Engineer: The binder covers a mostly helical surface of a DUF393 domain-containing protein from Gammaproteobacteria, where leucines and aromatic rings lie alongside several charged side chains.

The target sequence is: MPAKPILFYDGECPLCRREIDHYRKVDKQSRIDWQDIFASDTTLAQYQLSHTDAMKVIHAVDSAGTLQSGAHAFVVVWQELPGYRHLATILKKLHLVGLVNRAYLVFARLRFRSRCKQGCQLPPR

The starting design, a 67-residue minibinder, is: SREKEEARRFLQRFHDFFMRKIDEYEREKVEEEEDEEEKEEIRREAAFAKRSLRAFLDFLVRALPEL

The two are predicted to dock like this:
């Protein structure tokens, strides 16, 4: 089990970095282990997460050691962040995380197509 | 492209929908509560949730033209 929740991000995607940099600024107490997937081969292997899968959809490991994806990964992060934890709490209580996930997957699909049109830099796994 | 514009409209509708759901949640919880300090805490929590949702969806929407 990790000492802190882990968020895997695509460090070669400028759009992704912009969003992650915002959350990292909010995470002043360093409650999240922010890992660039292109510098985290050992950790990715530990959770059987390929670079391609992590590029397609955002992933996180929660405090129980469970791999989460999409909006569920964002909930793992939001729970640790001031302000954002209230969003996570309300979405969970209203059972709306799945619906947020559908919205995210639309964006994620477009982002991945754009990313790979410009040349994916890693072997498929 | 057409997919990007469809995604933008979809995200805007989801933004509006989730804002309404947070407002409904806030009203229900405030009505259930008798203590004025707890009511104000619920209002603050809902306000933070709405700002957080706006920030999240704004990141997605602003990214669409760059894809």
């Amino acid at each position: 089990m990790p000492a802190k929740p882990i968020l895997f991000y695509d460090g070669e995607c400028p759009l992704c970095r912009r969003e992650i940099d915002h959350y990292r600024k909010v995470d002043k107490q360093s409650r999240i282990d922010w890992q660039d997937i292109f510098a985290s081969d050992t950790t990715l292997a530990q959770y059987q997460l390929s670079h391609t899968d992590a590029m397609k959809v955002i992933h996180a490991v929660d405090s129980a050691g469970t791999l989460q994806s999409g909006a569920h990964a964002f909930v793992v992060v939001w729970q640790e962040l001031p302000g954002y934890r209230h969003l996570a709490t309300i979405l969970k209580k209203l059972h709306l995380v799945g619906l947020v996930n559908r919205a995210y997957l639309v964006f994620a699909r477009l982002r991945f197509r754009s990313r790979c049109k410009q040349g994916c830099q890693l072997p498929p796994r | 492209s057409r997919e990007k514009e469809e995604a933008r409209r979809f995200l805007q509708r989801f933004h509006d929908f989730f804002m309404r759901k947070i407002d409904e949640y806030e009203r229900e919880k405030v009505e259930e509560e008798e203590d004025e300090e707890e009511k104000e805490e619920i209002r603050r929590e809902a306000a933070f949730a709405k700002r957080s949702l706006r920030a999240f969806l704004d990141f997605l929407v602003r990214a669409l033209p760059e894809l």

Analyst: The binder lays two helices across that surface. All the structures and binding effects we discuss are computed, and none is measured.

Engineer: The first trial is K21F. In the binder's first helix, Lys21 rests against target Leu96. How does phenylalanine fare?

Analyst: It is predicted to be severely damaging, so the start remains the running best. The variant cannot be placed reliably on the target, which leaves no contacts to explain the loss.

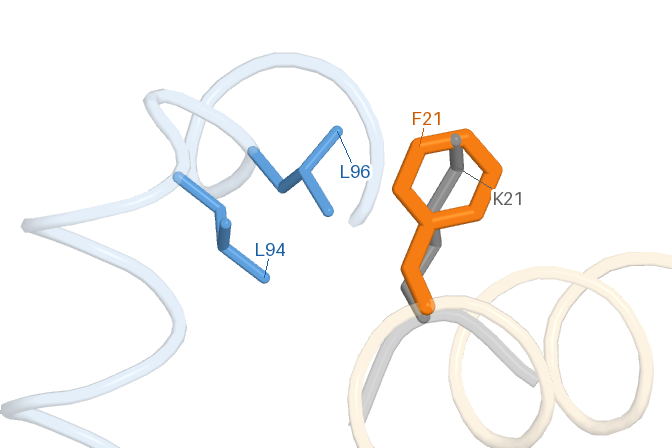
K21F laid onto the earlier design's pose near target Leu94 and Leu96, with the old side chain gray, the new one orange and target residues blue. Each close-up shows one of several predicted models, with close polar atoms joined by dashes; the text counts only contacts that most of the models share.

Engineer: What about F18T+A49W? Binder Phe18 touches target Leu91, Leu96, Leu99 and Val100, while Ala49, in the second helix, meets target His86 and Leu87.

Analyst: The pair is computed to be strongly unfavorable and is dropped. No dependable binding pose emerges. Threonine may be too polar for its patch, or tryptophan too bulky, but their effects cannot be separated.

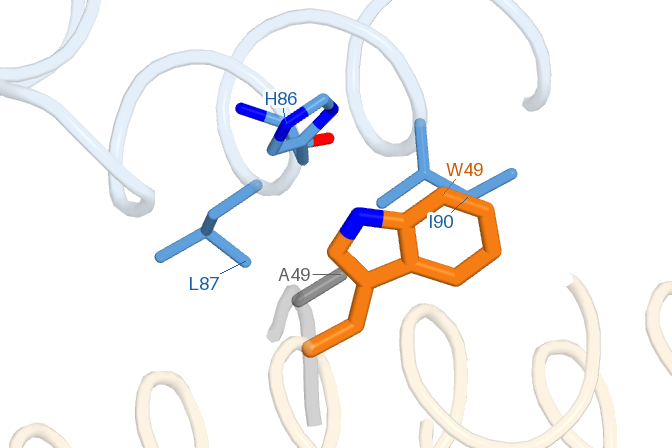
A49W with target His86, Leu87 and Ile90.

Engineer: F59W changes a second-helix phenylalanine lying against target Glu19 and His22. What happens?

Analyst: Tryptophan is predicted to be damaging, and the start stays. The binder's placement is again uncertain, so crowding by the double ring is only a possibility.

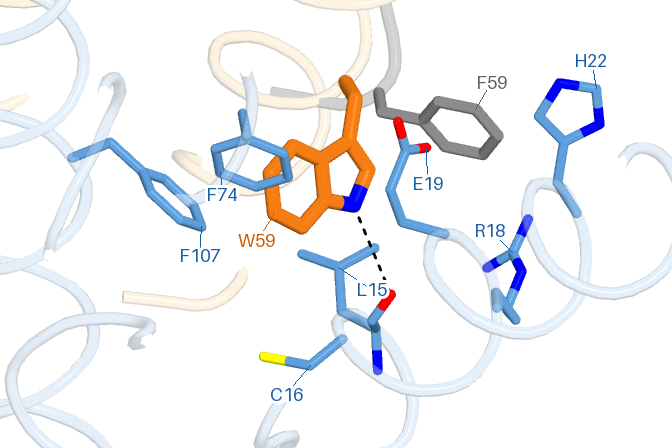
F59W among target Leu15, Glu19, His22 and their neighbors.

Engineer: And E66W? Near the end of the binder's second helix, Glu66 touches target Leu15 and forms a salt bridge with target Arg18.

Analyst: This is computed to be unfavorable and is not kept. Tryptophan contacts target Pro14 and Leu15, but the salt bridge disappears, and binder Ala49 loses target His86. The added nonpolar contact probably cannot replace the charge pair.

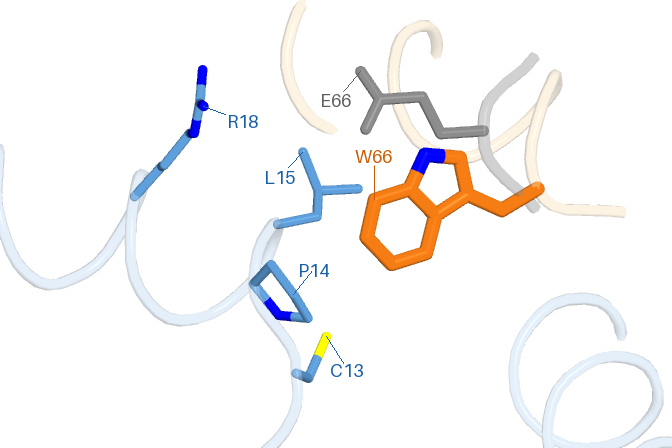
E66W beside target Pro14, Leu15 and Arg18.

Engineer: F59Y+L60Y alters neighbors in the second helix. Binder Phe59 meets target Glu19 and His22, and binder Leu60 meets target Phe107. How do two tyrosines compare?

Analyst: They are predicted to be highly advantageous, and this becomes the running best. Tyr59 hydrogen-bonds to the backbone of target Leu15 and touches Leu15 and Glu19. Tyr60 keeps target Phe107 and hydrogen-bonds to Glu19, while binder Phe10, Leu11 and Phe14 lose some packing. Tyrosine may suit this mixed polar and nonpolar region, though this trial alone credits neither substitution.

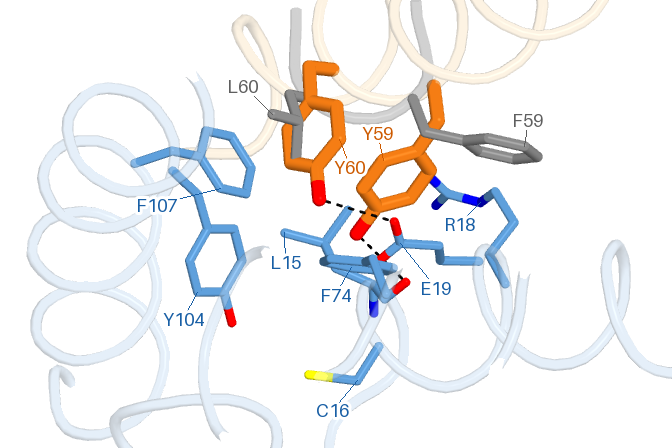
F59Y+L60Y with target Leu15, Glu19, Tyr104 and Phe107.

Engineer: In the first helix, Tyr25 lies across target Ile90, Lys93 and Leu94. What does Y25L do?

Analyst: The prediction is that it is damaging, so Tyr25 stays. Leucine retains target Ile90 and Leu94 but loses Lys93, which now has binder Lys29 close by. Shorter reach and repulsion between like charges could both contribute.

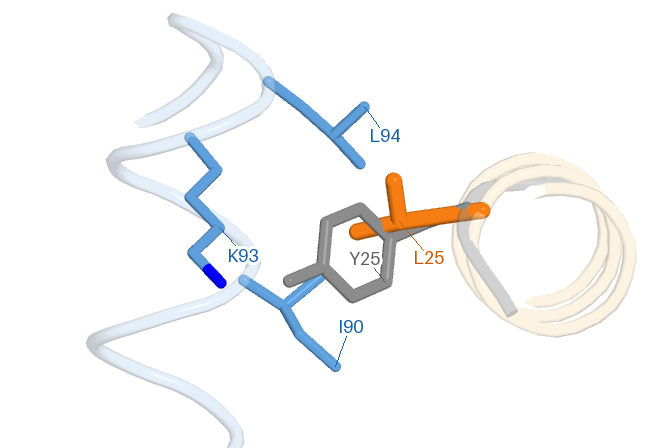
Y25L against target Ile90, Lys93 and Leu94.

Engineer: F48Q replaces a second-helix ring that sits on target Gly83 and His86. What is the result?

Analyst: Glutamine is predicted to be tolerated, leaving the running best unchanged. It touches target His86 and hydrogen-bonds to it, perhaps offsetting the lost ring contact.

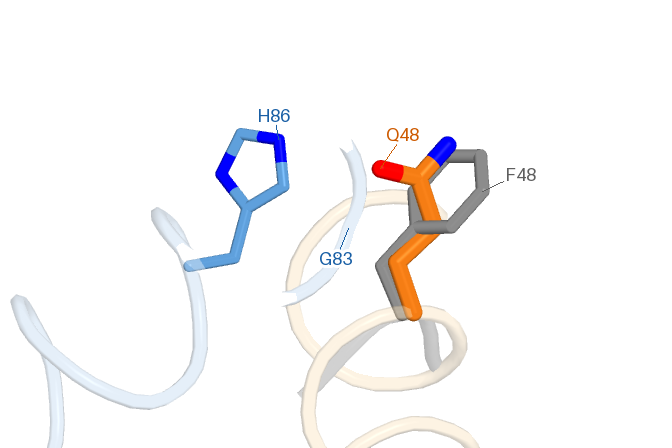
F48Q near target Gly83 and His86.

Engineer: How about F18L, where the binder's ring contacts target Leu91, Leu96, Leu99 and Val100?

Analyst: Computed to be favorable, it joins the running best. Leu18 only grazes target Leu91, Leu96 and Val100, but binder Phe14 regains target Leu99. Leucine's own contacts do not explain the gain; a smaller nonpolar side chain may let the helix settle better.

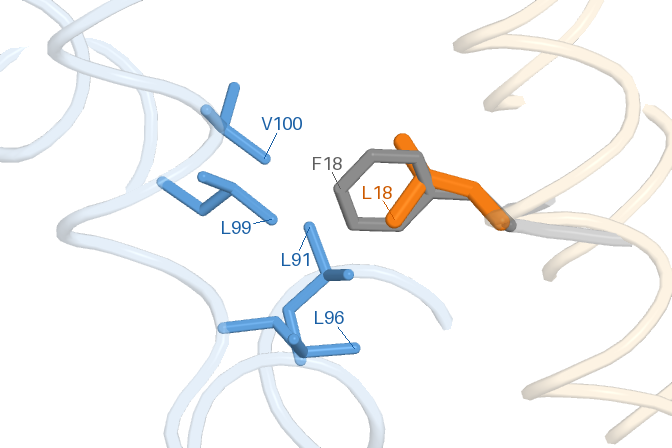
F18L facing target Leu91, Leu96, Leu99 and Val100.

Engineer: Y59F removes the hydroxyl from binder Tyr59, which touches target Leu15 and Glu19 and hydrogen-bonds to the Leu15 backbone. What follows?

Analyst: The reversal is computed to be neutral, and Tyr59 is retained. Phenylalanine rests against target Leu15, Arg18 and Glu19 without the hydrogen bond. That points to L60Y as the likely source of the earlier paired gain.

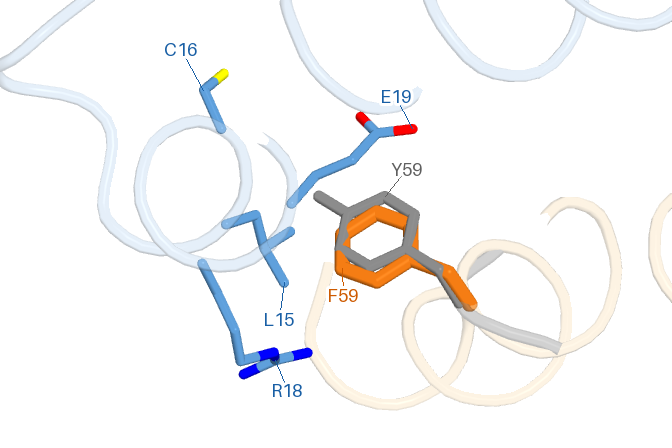
Y59F beside target Leu15, Cys16, Arg18 and Glu19.

Engineer: In the first helix, Phe14 now covers target Leu99, Val100 and Ala103. How does F14V fare?

Analyst: Valine is predicted to be advantageous and is carried forward. It keeps target Leu99 and Ala103, while binder Phe10, Leu11 and Leu18 pick up target Val106, Ala103 and Leu96, respectively. The bulky ring may have been holding its neighbors off the surface.

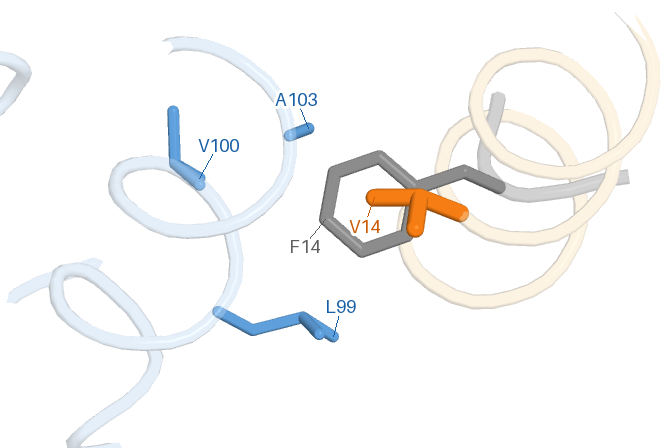
F14V with target Leu99, Val100 and Ala103.

Engineer: L67S changes the binder's terminal residue, which contacts target Leu15, Phe107, Leu110, Arg111 and Ser114. What is the effect?

Analyst: It is computed to be unfavorable, so leucine remains. Serine makes no lasting contact, binder Glu66 loses its salt bridge to target Arg18, and binder Leu18 loses target Leu99. A small polar residue probably cannot anchor this end.

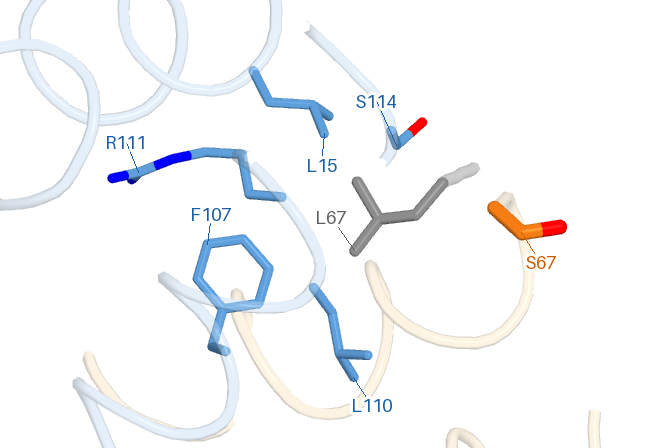
L67S among target Leu15, Phe107, Leu110, Arg111 and Ser114.

Engineer: And Y59M? In the running best, Tyr59 leans on target Arg18 and Glu19 and hydrogen-bonds to the Leu15 backbone.

Analyst: Methionine is predicted to be tolerated, though it is not adopted. It touches only target Glu19, suggesting that neither the ring nor the hydrogen bond is essential here.

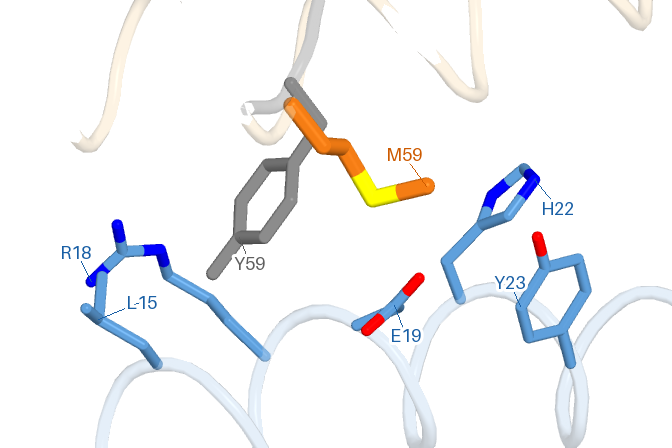
Y59M near target Leu15, Arg18, Glu19 and His22.

Engineer: Consider F48S+Y60R. Binder Phe48 touches target Gly83 and His86. Binder Tyr60 contacts target Glu19, Tyr104 and Phe107, with a hydrogen bond to Glu19.

Analyst: Together they are computed to make little difference, and the running best stands. Ser48 hydrogen-bonds to the backbone of target Gly83. Arg60 forms a salt bridge with target Glu19 and still reaches Tyr104 and Phe107, although binder Tyr59 loses target Arg18 and binder Leu67 loses target Leu15. Arginine's long chain and charged tip may stand in for tyrosine, but neither substitution is isolated.

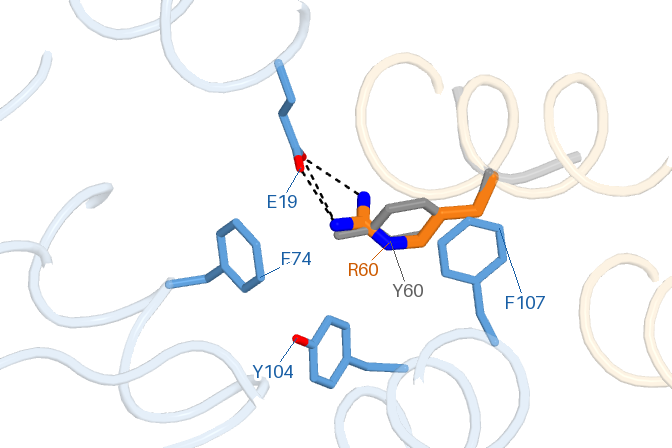
Y60R with target Glu19, Phe74, Tyr104 and Phe107.

Engineer: E45L+A55M falls in the second helix, where Glu45 rests on target His86 and Ala55 just brushes target Tyr84. How does it compare?

Analyst: This pair is predicted to be tolerated and is not carried forward. Leu45 keeps target His86, and Met55 only skims target His22 and Tyr84. Binder Leu18 and Tyr59 lose target Leu99 and Arg18, respectively. The extra nonpolar surface seems to find little to cover.

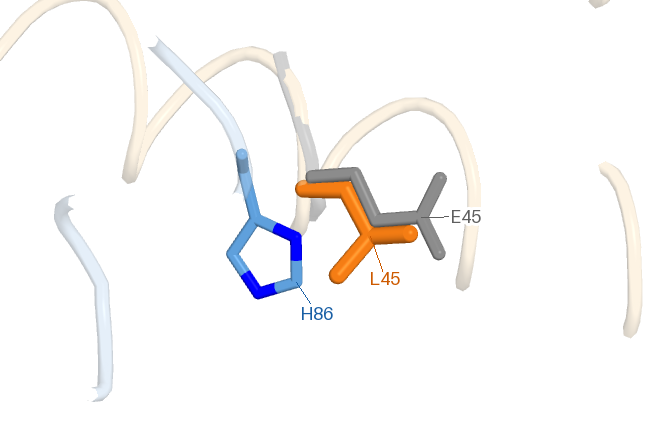
E45L beside target His86.

Engineer: Y60F removes the hydroxyl that bonds to target Glu19, from a binder ring touching target Glu19, Tyr104 and Phe107. What happens?

Analyst: The computed effect is neutral, and Tyr60 stays. Phenylalanine keeps those neighbors and adds target Phe74. Filling this space more fully than leucine therefore seems to matter more than the hydrogen bond.

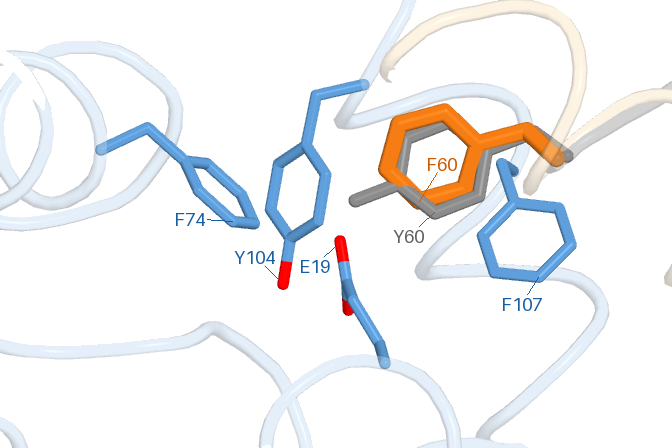
Y60F among target Glu19, Phe74, Tyr104 and Phe107.

Engineer: What about L67F, where the binder's leucine meets target Leu15, Phe107, Leu110, Arg111 and Ser114?

Analyst: Phenylalanine is predicted to be tolerated, without displacing the running best. It touches the same residues. Taken with serine's result, this suggests a need for nonpolar bulk, with some freedom of shape.

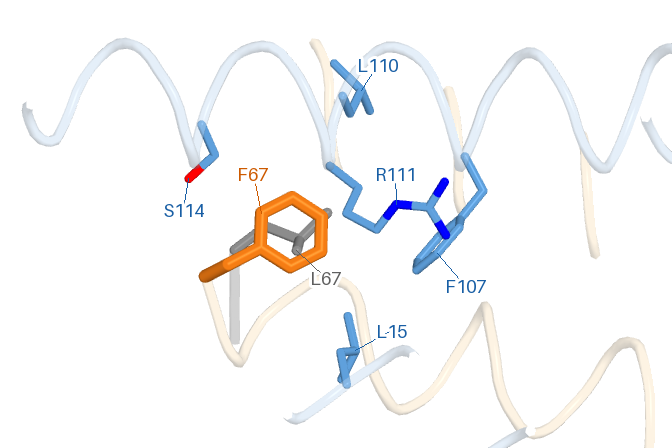
L67F against target Leu15, Phe107, Leu110, Arg111 and Ser114.

Engineer: L11F changes a first-helix leucine that touches target Ala103. How does it fare?

Analyst: It is computed to be about even with the running best, which keeps Leu11. The ring reaches target Ala103, Val106 and Phe107, and binder Phe17 gains target Leu96. The contacts do not explain why this broader packing brings no benefit.

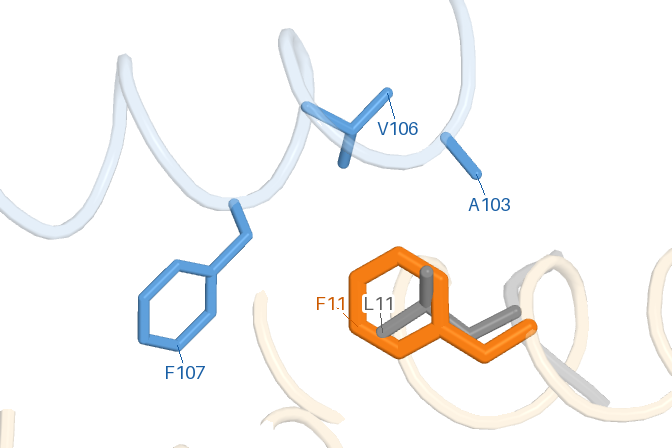
L11F near target Ala103, Val106 and Phe107.

Engineer: Which design is best overall?

Analyst: The one carrying F14V+F18L+F59Y+L60Y. That combination is predicted to be highly advantageous over the start, and its interface is modelled with confidence.

Its sequence is: SREKEEARRFLQRVHDFLMRKIDEYEREKVEEEEDEEEKEEIRREAAFAKRSLRAFLDYYVRALPEL

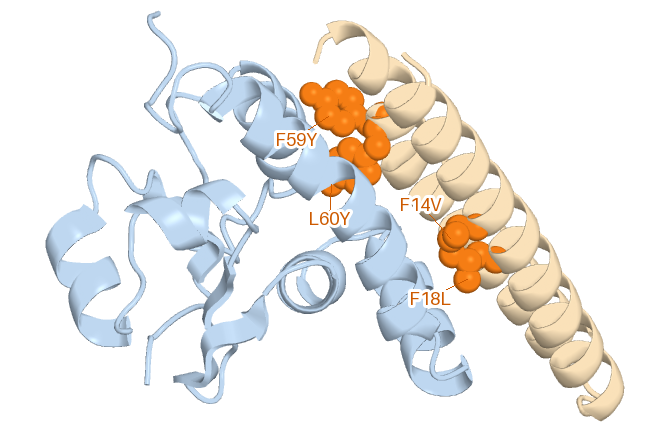
The whole final complex, with the target pale blue, the binder pale orange and side chains that differ from the start as orange spheres.

Engineer: What does this target want from a binder?

Analyst: The predictions favor a large side chain at binder position 60, reaching target Glu19, Tyr104 and Phe107. Tyrosine and phenylalanine both serve, as does arginine alongside F48S. Facing target Leu96, Leu99 and Ala103, they favor modest nonpolar residues over rings: valine at binder position 14 and leucine at 18.

Toward the ends of the interface, they favor binder Tyr25 across target Ile90, Lys93 and Leu94, binder Glu66 paired with target Arg18, and leucine or phenylalanine at binder position 67. There is more freedom at binder position 48, which accepts polar residues, and at 59, which takes tyrosine, phenylalanine or methionine.

On the binder, the predictions argue against phenylalanine at 21, the F18T+A49W combination, tryptophan at 59 or 66, leucine at 25 and serine at 67.